# Designing an antibody Fv against antibiotic biosynthesis monooxygenase

The target is antibiotic biosynthesis monooxygenase from Desulfovibrionaceae.

Target sequence: METICVHVLFEARPGFGDRLAKVLLRLQDNSRKDSGCLQYDMHRLPDDPDQFMLYERWESQELLDAHLGAEHLAGVQKEMADVLVDKPLITIWNPLKGE

Starting Fv, numbered sequentially along each chain: VH: QVQLVQSGAEVKKPGSSVKVSCKASGGSISNFAISWVRQAPGQGLEWMGWIIPKYDLTNYAQKFQGRVIITADESSNTAYMELNSLKSEDTAVYYCAKADYKLIIEGVLILFDGFDIWGQGTMVTVSS VL: DIVLTQTPLSLPVSLGDQASISCRSSQSNRNTILRNNLHWYLQKPGQSPKLLIYKVSNRASGVPDRFSGSGSGTDFTLKISRVEAEDLGVYFCSQYDYDDAITFGAGTKLELK

Predicted complex (target, then binder):
Amino acid sequence: METICVHVLFEARPGFGDRLAKVLLRLQDNSRKDSGCLQYDMHRLPDDPDQFMLYERWESQELLDAHLGAEHLAGVQKEMADVLVDKPLITIWNPLKGE
Amino acid sequence: QVQLVQSGAEVKKPGSSVKVSCKASGGSISNFAISWVRQAPGQGLEWMGWIIPKYDLTNYAQKFQGRVIITADESSNTAYMELNSLKSEDTAVYYCAKADYKLIIEGVLILFDGFDIWGQGTMVTVSS
Amino acid sequence: DIVLTQTPLSLPVSLGDQASISCRSSQSNRNTILRNNLHWYLQKPGQSPKLLIYKVSNRASGVPDRFSGSGSGTDFTLKISRVEAEDLGVYFCSQYDYDDAITFGAGTKLELK
Repeated sequence: METICVHVLFEARPGFGDRLAKVLLRLQDNSRKDSGCLQYDMHRLPDDPDQFMLYERWESQELLDAHLGAEHLAGVQKEMADVLVDKPLITIWNPLKGE
Repeated sequence: QVQLVQSGAEVKKPGSSVKVSCKASGGSISNFAISWVRQAPGQGLEWMGWIIPKYDLTNYAQKFQGRVIITADESSNTAYMELNSLKSEDTAVYYCAKADYKLIIEGVLILFDGFDIWGQGTMVTVSS
Repeated sequence: DIVLTQTPLSLPVSLGDQASISCRSSQSNRNTILRNNLHWYLQKPGQSPKLLIYKVSNRASGVPDRFSGSGSGTDFTLKISRVEAEDLGVYFCSQYDYDDAITFGAGTKLELK
């Protein structure tokens, strides 16, 4: 199986960084329990407390797809809509393989 | 085996409204998205908007914003598209189409699959 | 908004020919999870569109293997290795836009010479 890597950039509305952080930490805790989650780590930009980065690794595309449909994510969507300035930037990556 | 059956053809005057229905069978509209797509005579496909009934989420093409209303009634398993202030340019076949979706929570993004099931189309003619 | 440009708009063929249809988007989707969400449909006269290829290269159920899709980024291609009479009609590409919108190309009419 080929590992799927996901990189996400979040931007909170000005002054909403701490609210977003609480939501993101709950998302982190729940997502790490999803089957196939190899890594799910939140980061905060040191010079701008309203900006965050998420790095994910998943065992397969099928398990990432199951995560994307997970019920715990639906509640997070509503809370995020209140605090985000815009949709996050989500990019999919392959690991760079050695020989 | 989802099927989508639409209401019959309509002839309308300019300035009036039309409401087209799209009844699903073989599956619940709560389980997928419904898009409305129109096709003027001799022309291509033009997306109008979608609804995700489970979350009561809608999105409308910019061209139709303010004139189109898309709704769903889960108890009758039926989606609706209402187009207001009709003009002769609105003469077209109106289709409903089903897509499966995934909600990408990190960004409140929605990943749609292709439209795998289409209704038969509803001809709406706008003439004076 | 993303604009999908199909070429050619009309493609006259003889039965048994190879056919190739291009779909070019005006820009890549910034969210790369959405970039390969490009689909192809065939509409025969008097019929609703039918899904042919989804997510660039996957054939829908019941679609013969003479149909293939390829591409990435902004450039996508549908190929038919040996055209049959049942393949005649109008082919549309579609892509998911950044703003949760769906865009269709203008269509390519595959017709007999």

Every structure and binding outcome here comes from computational prediction, not from measurement.

## 1. Light-chain position 98

Our model suggests that Y to E at light-chain position 98, in CDR-L3, has little effect on recognition of the target. Neither version settles into a reliable pose, so there are no contacts to compare. The starting design remains the parent sequence.

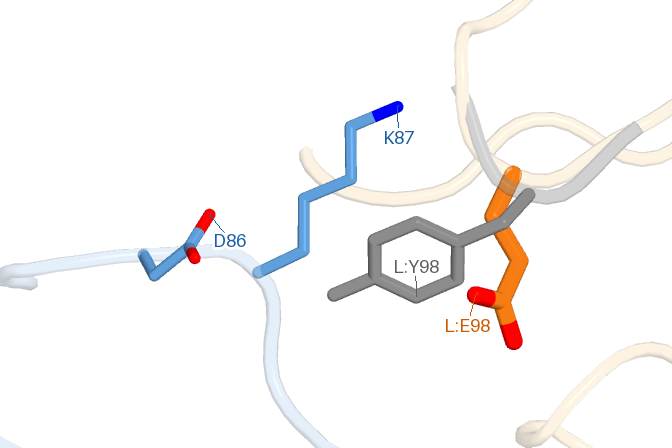
Light-chain Y98E beside target D86 and K87, with the old side chain gray, the new one orange and target residues blue. These views use one predicted model apiece and draw its polar contacts as dashes; some don't hold up in repeat predictions, and the text doesn't count them.

## 2. Heavy-chain position 108

If V to P at heavy-chain position 108 were made, binding would probably improve. A credible pose appears, with this CDR-H3 proline resting against target A81 and P88. Proline restricts the backbone, so it may hold the long loop in a shape that fits. This variant becomes the parent sequence.

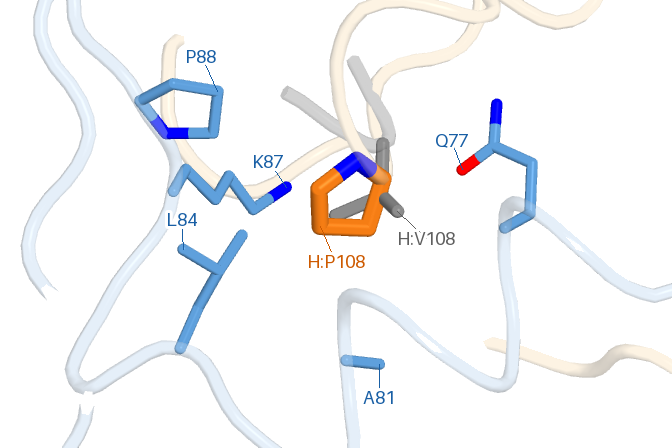
Heavy-chain V108P with target Q77, A81, L84, K87 and P88.

## 3. Heavy-chain position 105

Summary for I to F at heavy-chain position 105: a predicted setback. The CDR-H3 isoleucine sits against L27 on a target helix, while the phenylalanine variant has no dependable pose. Both side chains are hydrophobic, so the ring's size or shape may be the problem. I105 stays.

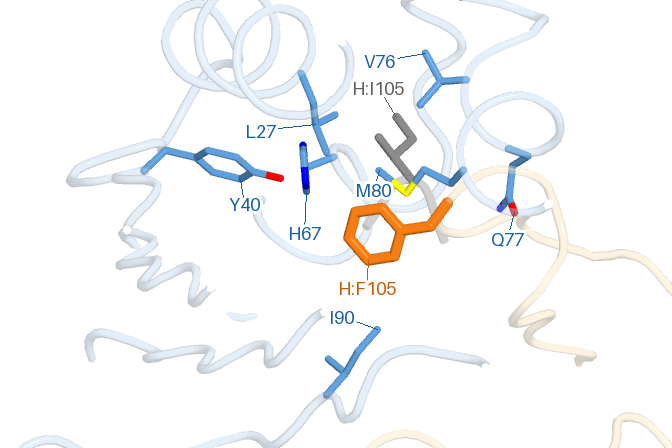
Heavy-chain I105F, laid onto the earlier design's pose, near target L27, H67 and V76.

## 4. Light-chain position 98

With Y to F at light-chain position 98, predicted binding is preserved. Either ring only grazes target K87, so the tyrosine hydroxyl appears to contribute little. The parent sequence is unchanged.

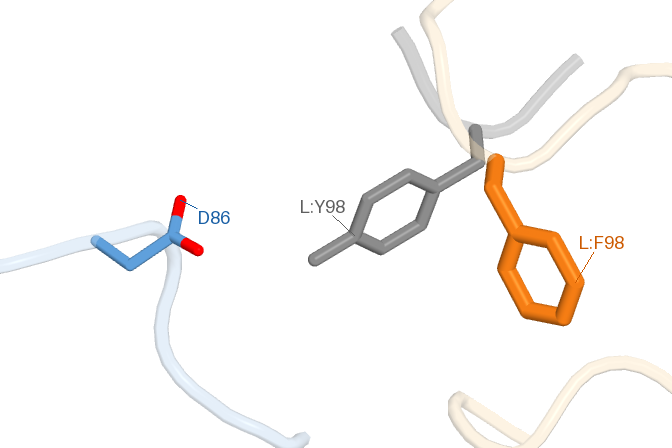
Light-chain Y98F beside target D86.

## 5. Heavy-chain position 103

Our model suggests that L to Y at heavy-chain position 103 greatly enhances recognition. The CDR-H3 leucine only brushes target L68, G69 and Q77. Tyrosine lies against Q77 and hydrogen bonds to it through its own backbone.

Meanwhile, heavy-chain G107 gives up its backbone bond to Q77, and heavy-chain I105 gains contact with target L68. The ring may offer glutamine a flat surface and help reseat the loop. Y103 joins the parent sequence.

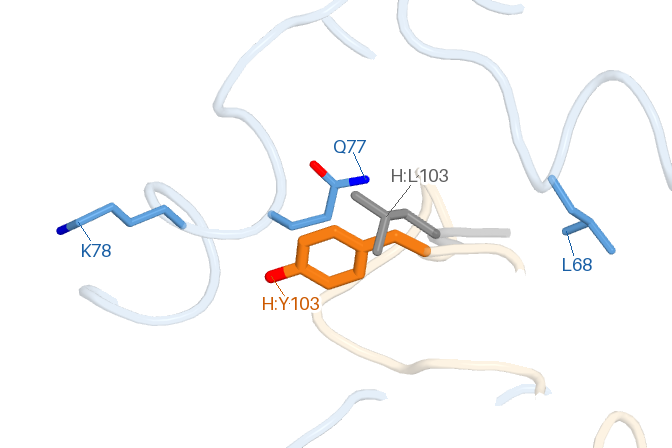
Heavy-chain L103Y with target L68, Q77 and K78.

## 6. Heavy-chain position 103 and light-chain position 32

If Y to N at heavy-chain position 103 and T to I at light-chain position 32 were made, binding would probably be severely compromised. In the parent sequence, Y103 holds target Q77. T32, in CDR-L1, lies along a target strand, pairing backbones with I90, touching T91 and hydrogen bonding to the backbone of I92.

The variant has no reliable pose. Two contact sites change at once, so this result cannot divide the blame. Neither swap is kept.

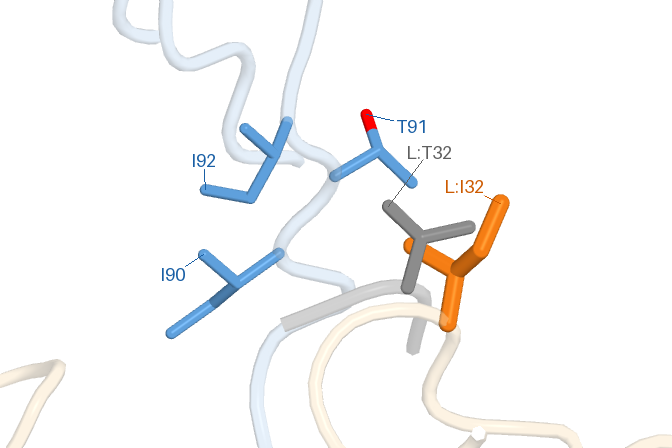
Light-chain T32I, laid onto the earlier design's pose, with target I90, T91 and I92.

## 7. Heavy-chain position 105

Summary for I to E at heavy-chain position 105: a large predicted setback. Isoleucine nestles among target L27, H67, L68 and A70, and pairs backbones with L68. With glutamate, no convincing pose remains.

Burying a charge in this largely nonpolar patch is probably costly. Given the phenylalanine result, the site seems to select for both shape and hydrophobicity. I105 is retained.

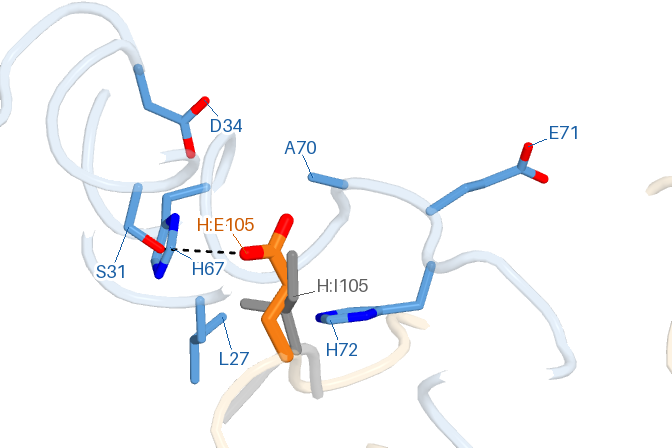
Heavy-chain I105E near target L27, H67, A70 and E71.

## 8. Heavy-chain position 55

With Y to N at heavy-chain position 55, predicted binding is sharply diminished. The CDR-H2 tyrosine hydrogen bonds to E71 in a target loop, whereas asparagine, perhaps too short, makes no lasting contact.

The effects spread along the heavy chain: K54 loses its salt bridge to E71, Y103 its backbone bond to Q77, and I105 its contact with A70. New bonds from the heavy-chain G107 backbone to Q77 and from light-chain Y98 to the K87 backbone apparently do not compensate. Y55 stays.

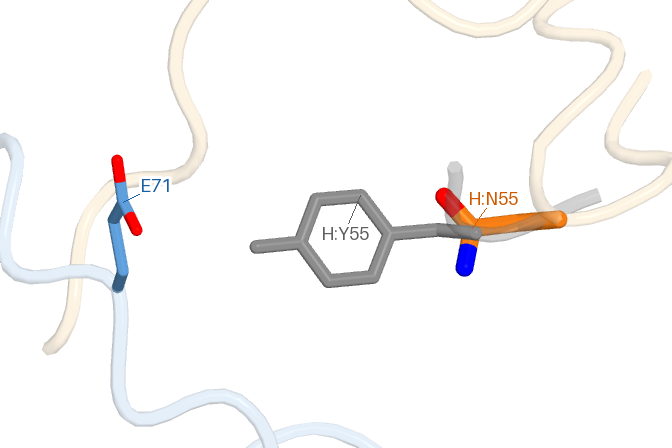
Heavy-chain Y55N beside target E71.

## 9. Heavy-chain position 111 and light-chain position 31

Our model suggests that L to N at heavy-chain position 111, together with N to H at light-chain position 31, strongly hinders recognition. Light-chain N31, in CDR-L1, normally touches target L89 and hydrogen bonds to the I90 backbone. Heavy-chain L111 has no persistent target contact, though it might support the shape of CDR-H3.

The variant lacks a trustworthy pose, and either swap could be responsible. Both are dropped.

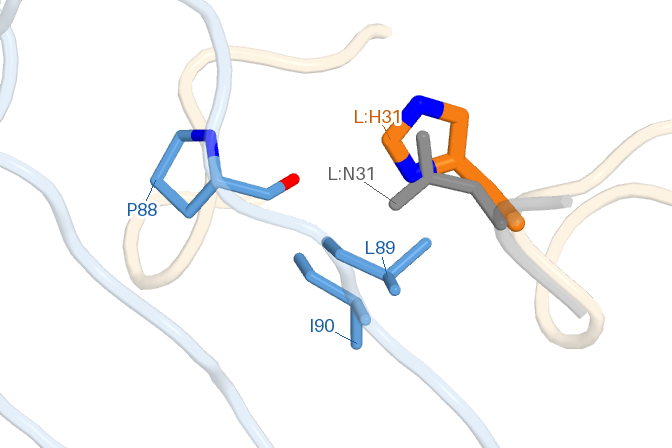
Light-chain N31H with target P88, L89 and I90.

## 10. Heavy-chain position 103

If Y to N at heavy-chain position 103 were made alone, binding would probably be much weaker. Asparagine hydrogen bonds to target Q77, but the packing and the backbone bond disappear. Heavy-chain I105 also loses its packing against target L68 and A70, and heavy-chain L109 leaves K87.

A small polar side chain seems unable to seat the loop as tyrosine does. This swap could account for the drop in variant 6, leaving the effect of light-chain T32I unknown. Y103 remains.

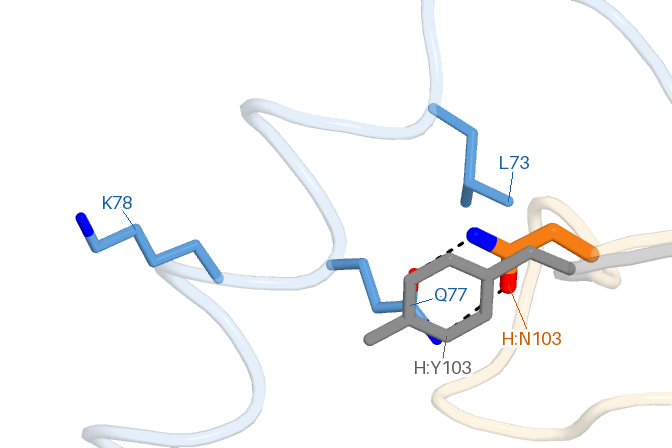
Heavy-chain Y103N with target L73, Q77 and K78.

## 11. Light-chain position 31

Summary for N to F at light-chain position 31: a neutral change in predicted binding. Phenylalanine gives up the contact with target L89 and the bond to I90, and only skims I90, T91 and I92.

Light-chain R35 and Y98 gain contacts with target I92 and K87, respectively, while heavy-chain E106, P108 and L109 lose packing. These changes may cancel out. The N31 hydrogen bond looks dispensable, so its loss alone is unlikely to explain variant 9. The parent sequence keeps N31.

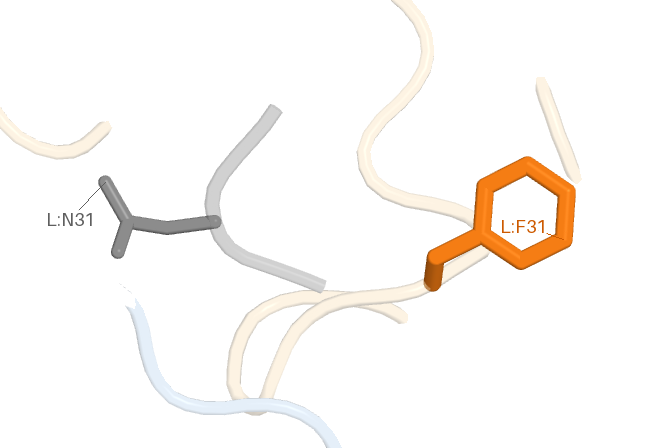
Light-chain N31F, with the old binder laid onto the new pose and no target residue close enough to draw.

## 12. Heavy-chain positions 103 and 106

With Y to R at heavy-chain position 103 and E to D at heavy-chain position 106, predicted binding falls steeply. Arginine still lies against target Q77 and hydrogen bonds to it, but the backbone bond is gone. Aspartate keeps glutamate's bonds to target Y40 and H67, shifts its packing from E56 to L68, and remains near the like charge of E56.

Heavy-chain K102 and P108 even gain packing, so the contacts do not readily explain so large a drop. Neither swap is carried forward.

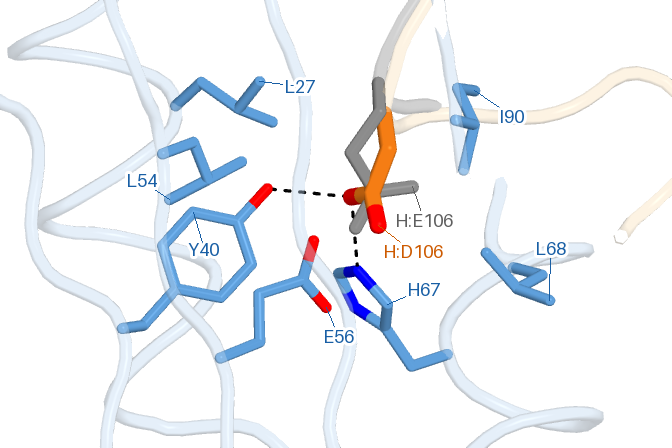
Heavy-chain E106D near target Y40, E56, H67 and L68.

## 13. Heavy-chain position 53 and light-chain position 98

Our model suggests that P to L at heavy-chain position 53, together with Y to E at light-chain position 98, enhances recognition. Position 53, in CDR-H2, has no stable target contact before or after. Light-chain Y98 has none in the current parent sequence either, but E98 hydrogen bonds through its backbone to target K87, whose positive charge may also suit glutamate.

Light-chain R35 gains target Q61 and I92, and heavy-chain K102 gains L68, while heavy-chain I105, E106 and P108 each shed some packing. The light-chain swap was neutral in variant 1, but that design had no reliable pose, so the credit cannot be assigned. Both swaps enter the parent sequence.

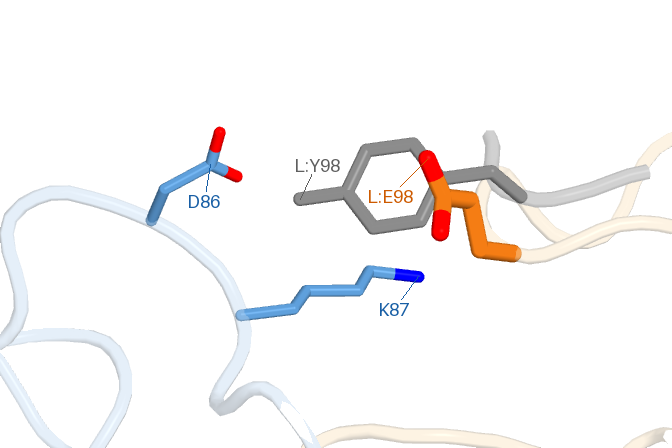
Light-chain Y98E beside target D86 and K87.

## 14. Heavy-chain position 103 and light-chain position 30

If Y to W at heavy-chain position 103 and R to S at light-chain position 30 were made, binding would probably be badly compromised. Tryptophan rests against target Q77 without the backbone bond. Serine loses arginine's contact with target L89, and neighboring light-chain N31 and T32 lose their bonds to I90.

Heavy-chain P108 regains target L84, but both CDR-H3 and CDR-L1 lose attachments, and either could matter. The parent sequence stands.

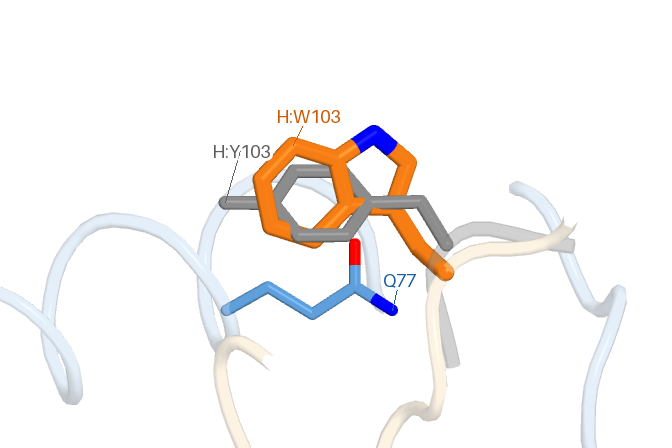
Heavy-chain Y103W beside target Q77.

## 15. Heavy-chain positions 104 and 106

Summary for I to F at heavy-chain position 104 with E to H at heavy-chain position 106: a predicted setback. Phenylalanine keeps isoleucine's contact with target L68 and adds I90, but loses the backbone bond to Q77. Histidine bonds to target Y40 and E56 instead of Y40 and H67, and packs against V8, F10 and I90.

Heavy-chain Y55 and L109 gain contacts, while light-chain R35 lets go of target Q61 and I92. Removing the like-charge pairing with E56 looks attractive, but its effect cannot be separated from the other swap. Neither is kept.

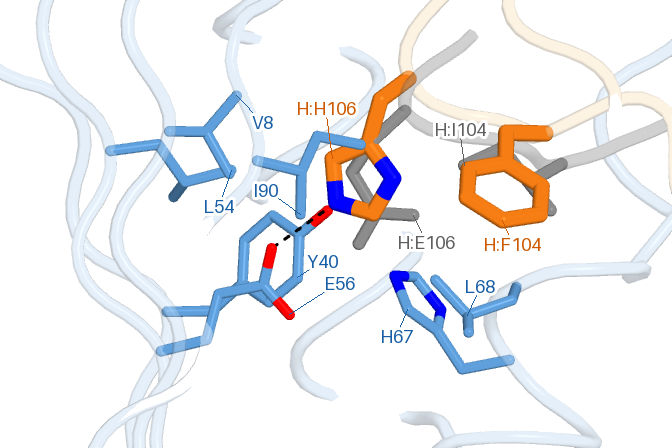
Heavy-chain I104F and E106H near target V8, Y40, E56, H67, L68 and I90.

## What the target wants

The best design is variant 13, carrying heavy-chain P53L, L103Y and V108P and light-chain Y98E. It has a confidently modelled interface and is predicted to bind far better than the starting Fv.

Final sequence: VH: QVQLVQSGAEVKKPGSSVKVSCKASGGSISNFAISWVRQAPGQGLEWMGWIILKYDLTNYAQKFQGRVIITADESSNTAYMELNSLKSEDTAVYYCAKADYKYIIEGPLILFDGFDIWGQGTMVTVSS VL: DIVLTQTPLSLPVSLGDQASISCRSSQSNRNTILRNNLHWYLQKPGQSPKLLIYKVSNRASGVPDRFSGSGSGTDFTLKISRVEAEDLGVYFCSQYDEDDAITFGAGTKLELK

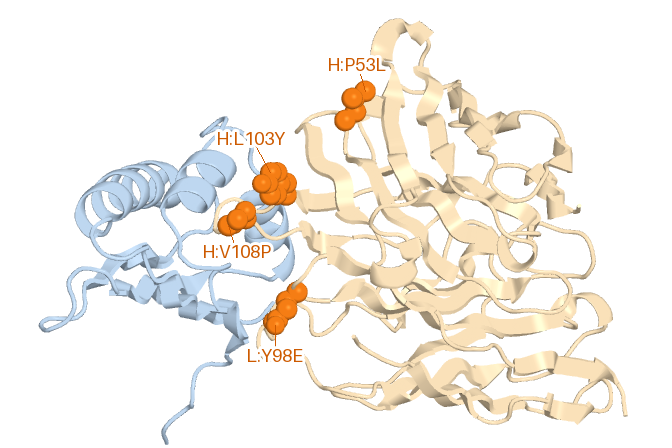
The final complex, with the target pale blue, the binder pale orange and side chains that differ from the start as orange spheres.

The predictions favor a CDR-H3 fitted closely to the target's helices. On the heavy chain, that means tyrosine at 103 against Q77, backbone bonds to Q77 from both 103 and 104, a branched hydrophobic side chain at 105 near L27, H67 and V76, and proline at 108 against A81. Heavy-chain E106 bonds to Y40 and H67, although it is never swapped alone. In CDR-H2, the predictions favor keeping Y55 beside K54, which forms a salt bridge with target E71.

On the light chain, the favored design runs residues 30 to 33 along the target strand from L89 to I92, with T32 and I33 pairing backbones with I90. R35 reaches target Q61 and I92, while the E98 backbone and acidic D100 hold target K87. Light-chain position 31 tolerates phenylalanine, and position 98 accepts varied side chains.

The predictions argue against phenylalanine or glutamate at heavy-chain 105 and asparagine at heavy-chain 55 or 103. They also disfavor the combinations that give up a backbone bond to Q77 from heavy-chain 103 or 104, even when new packing appears elsewhere.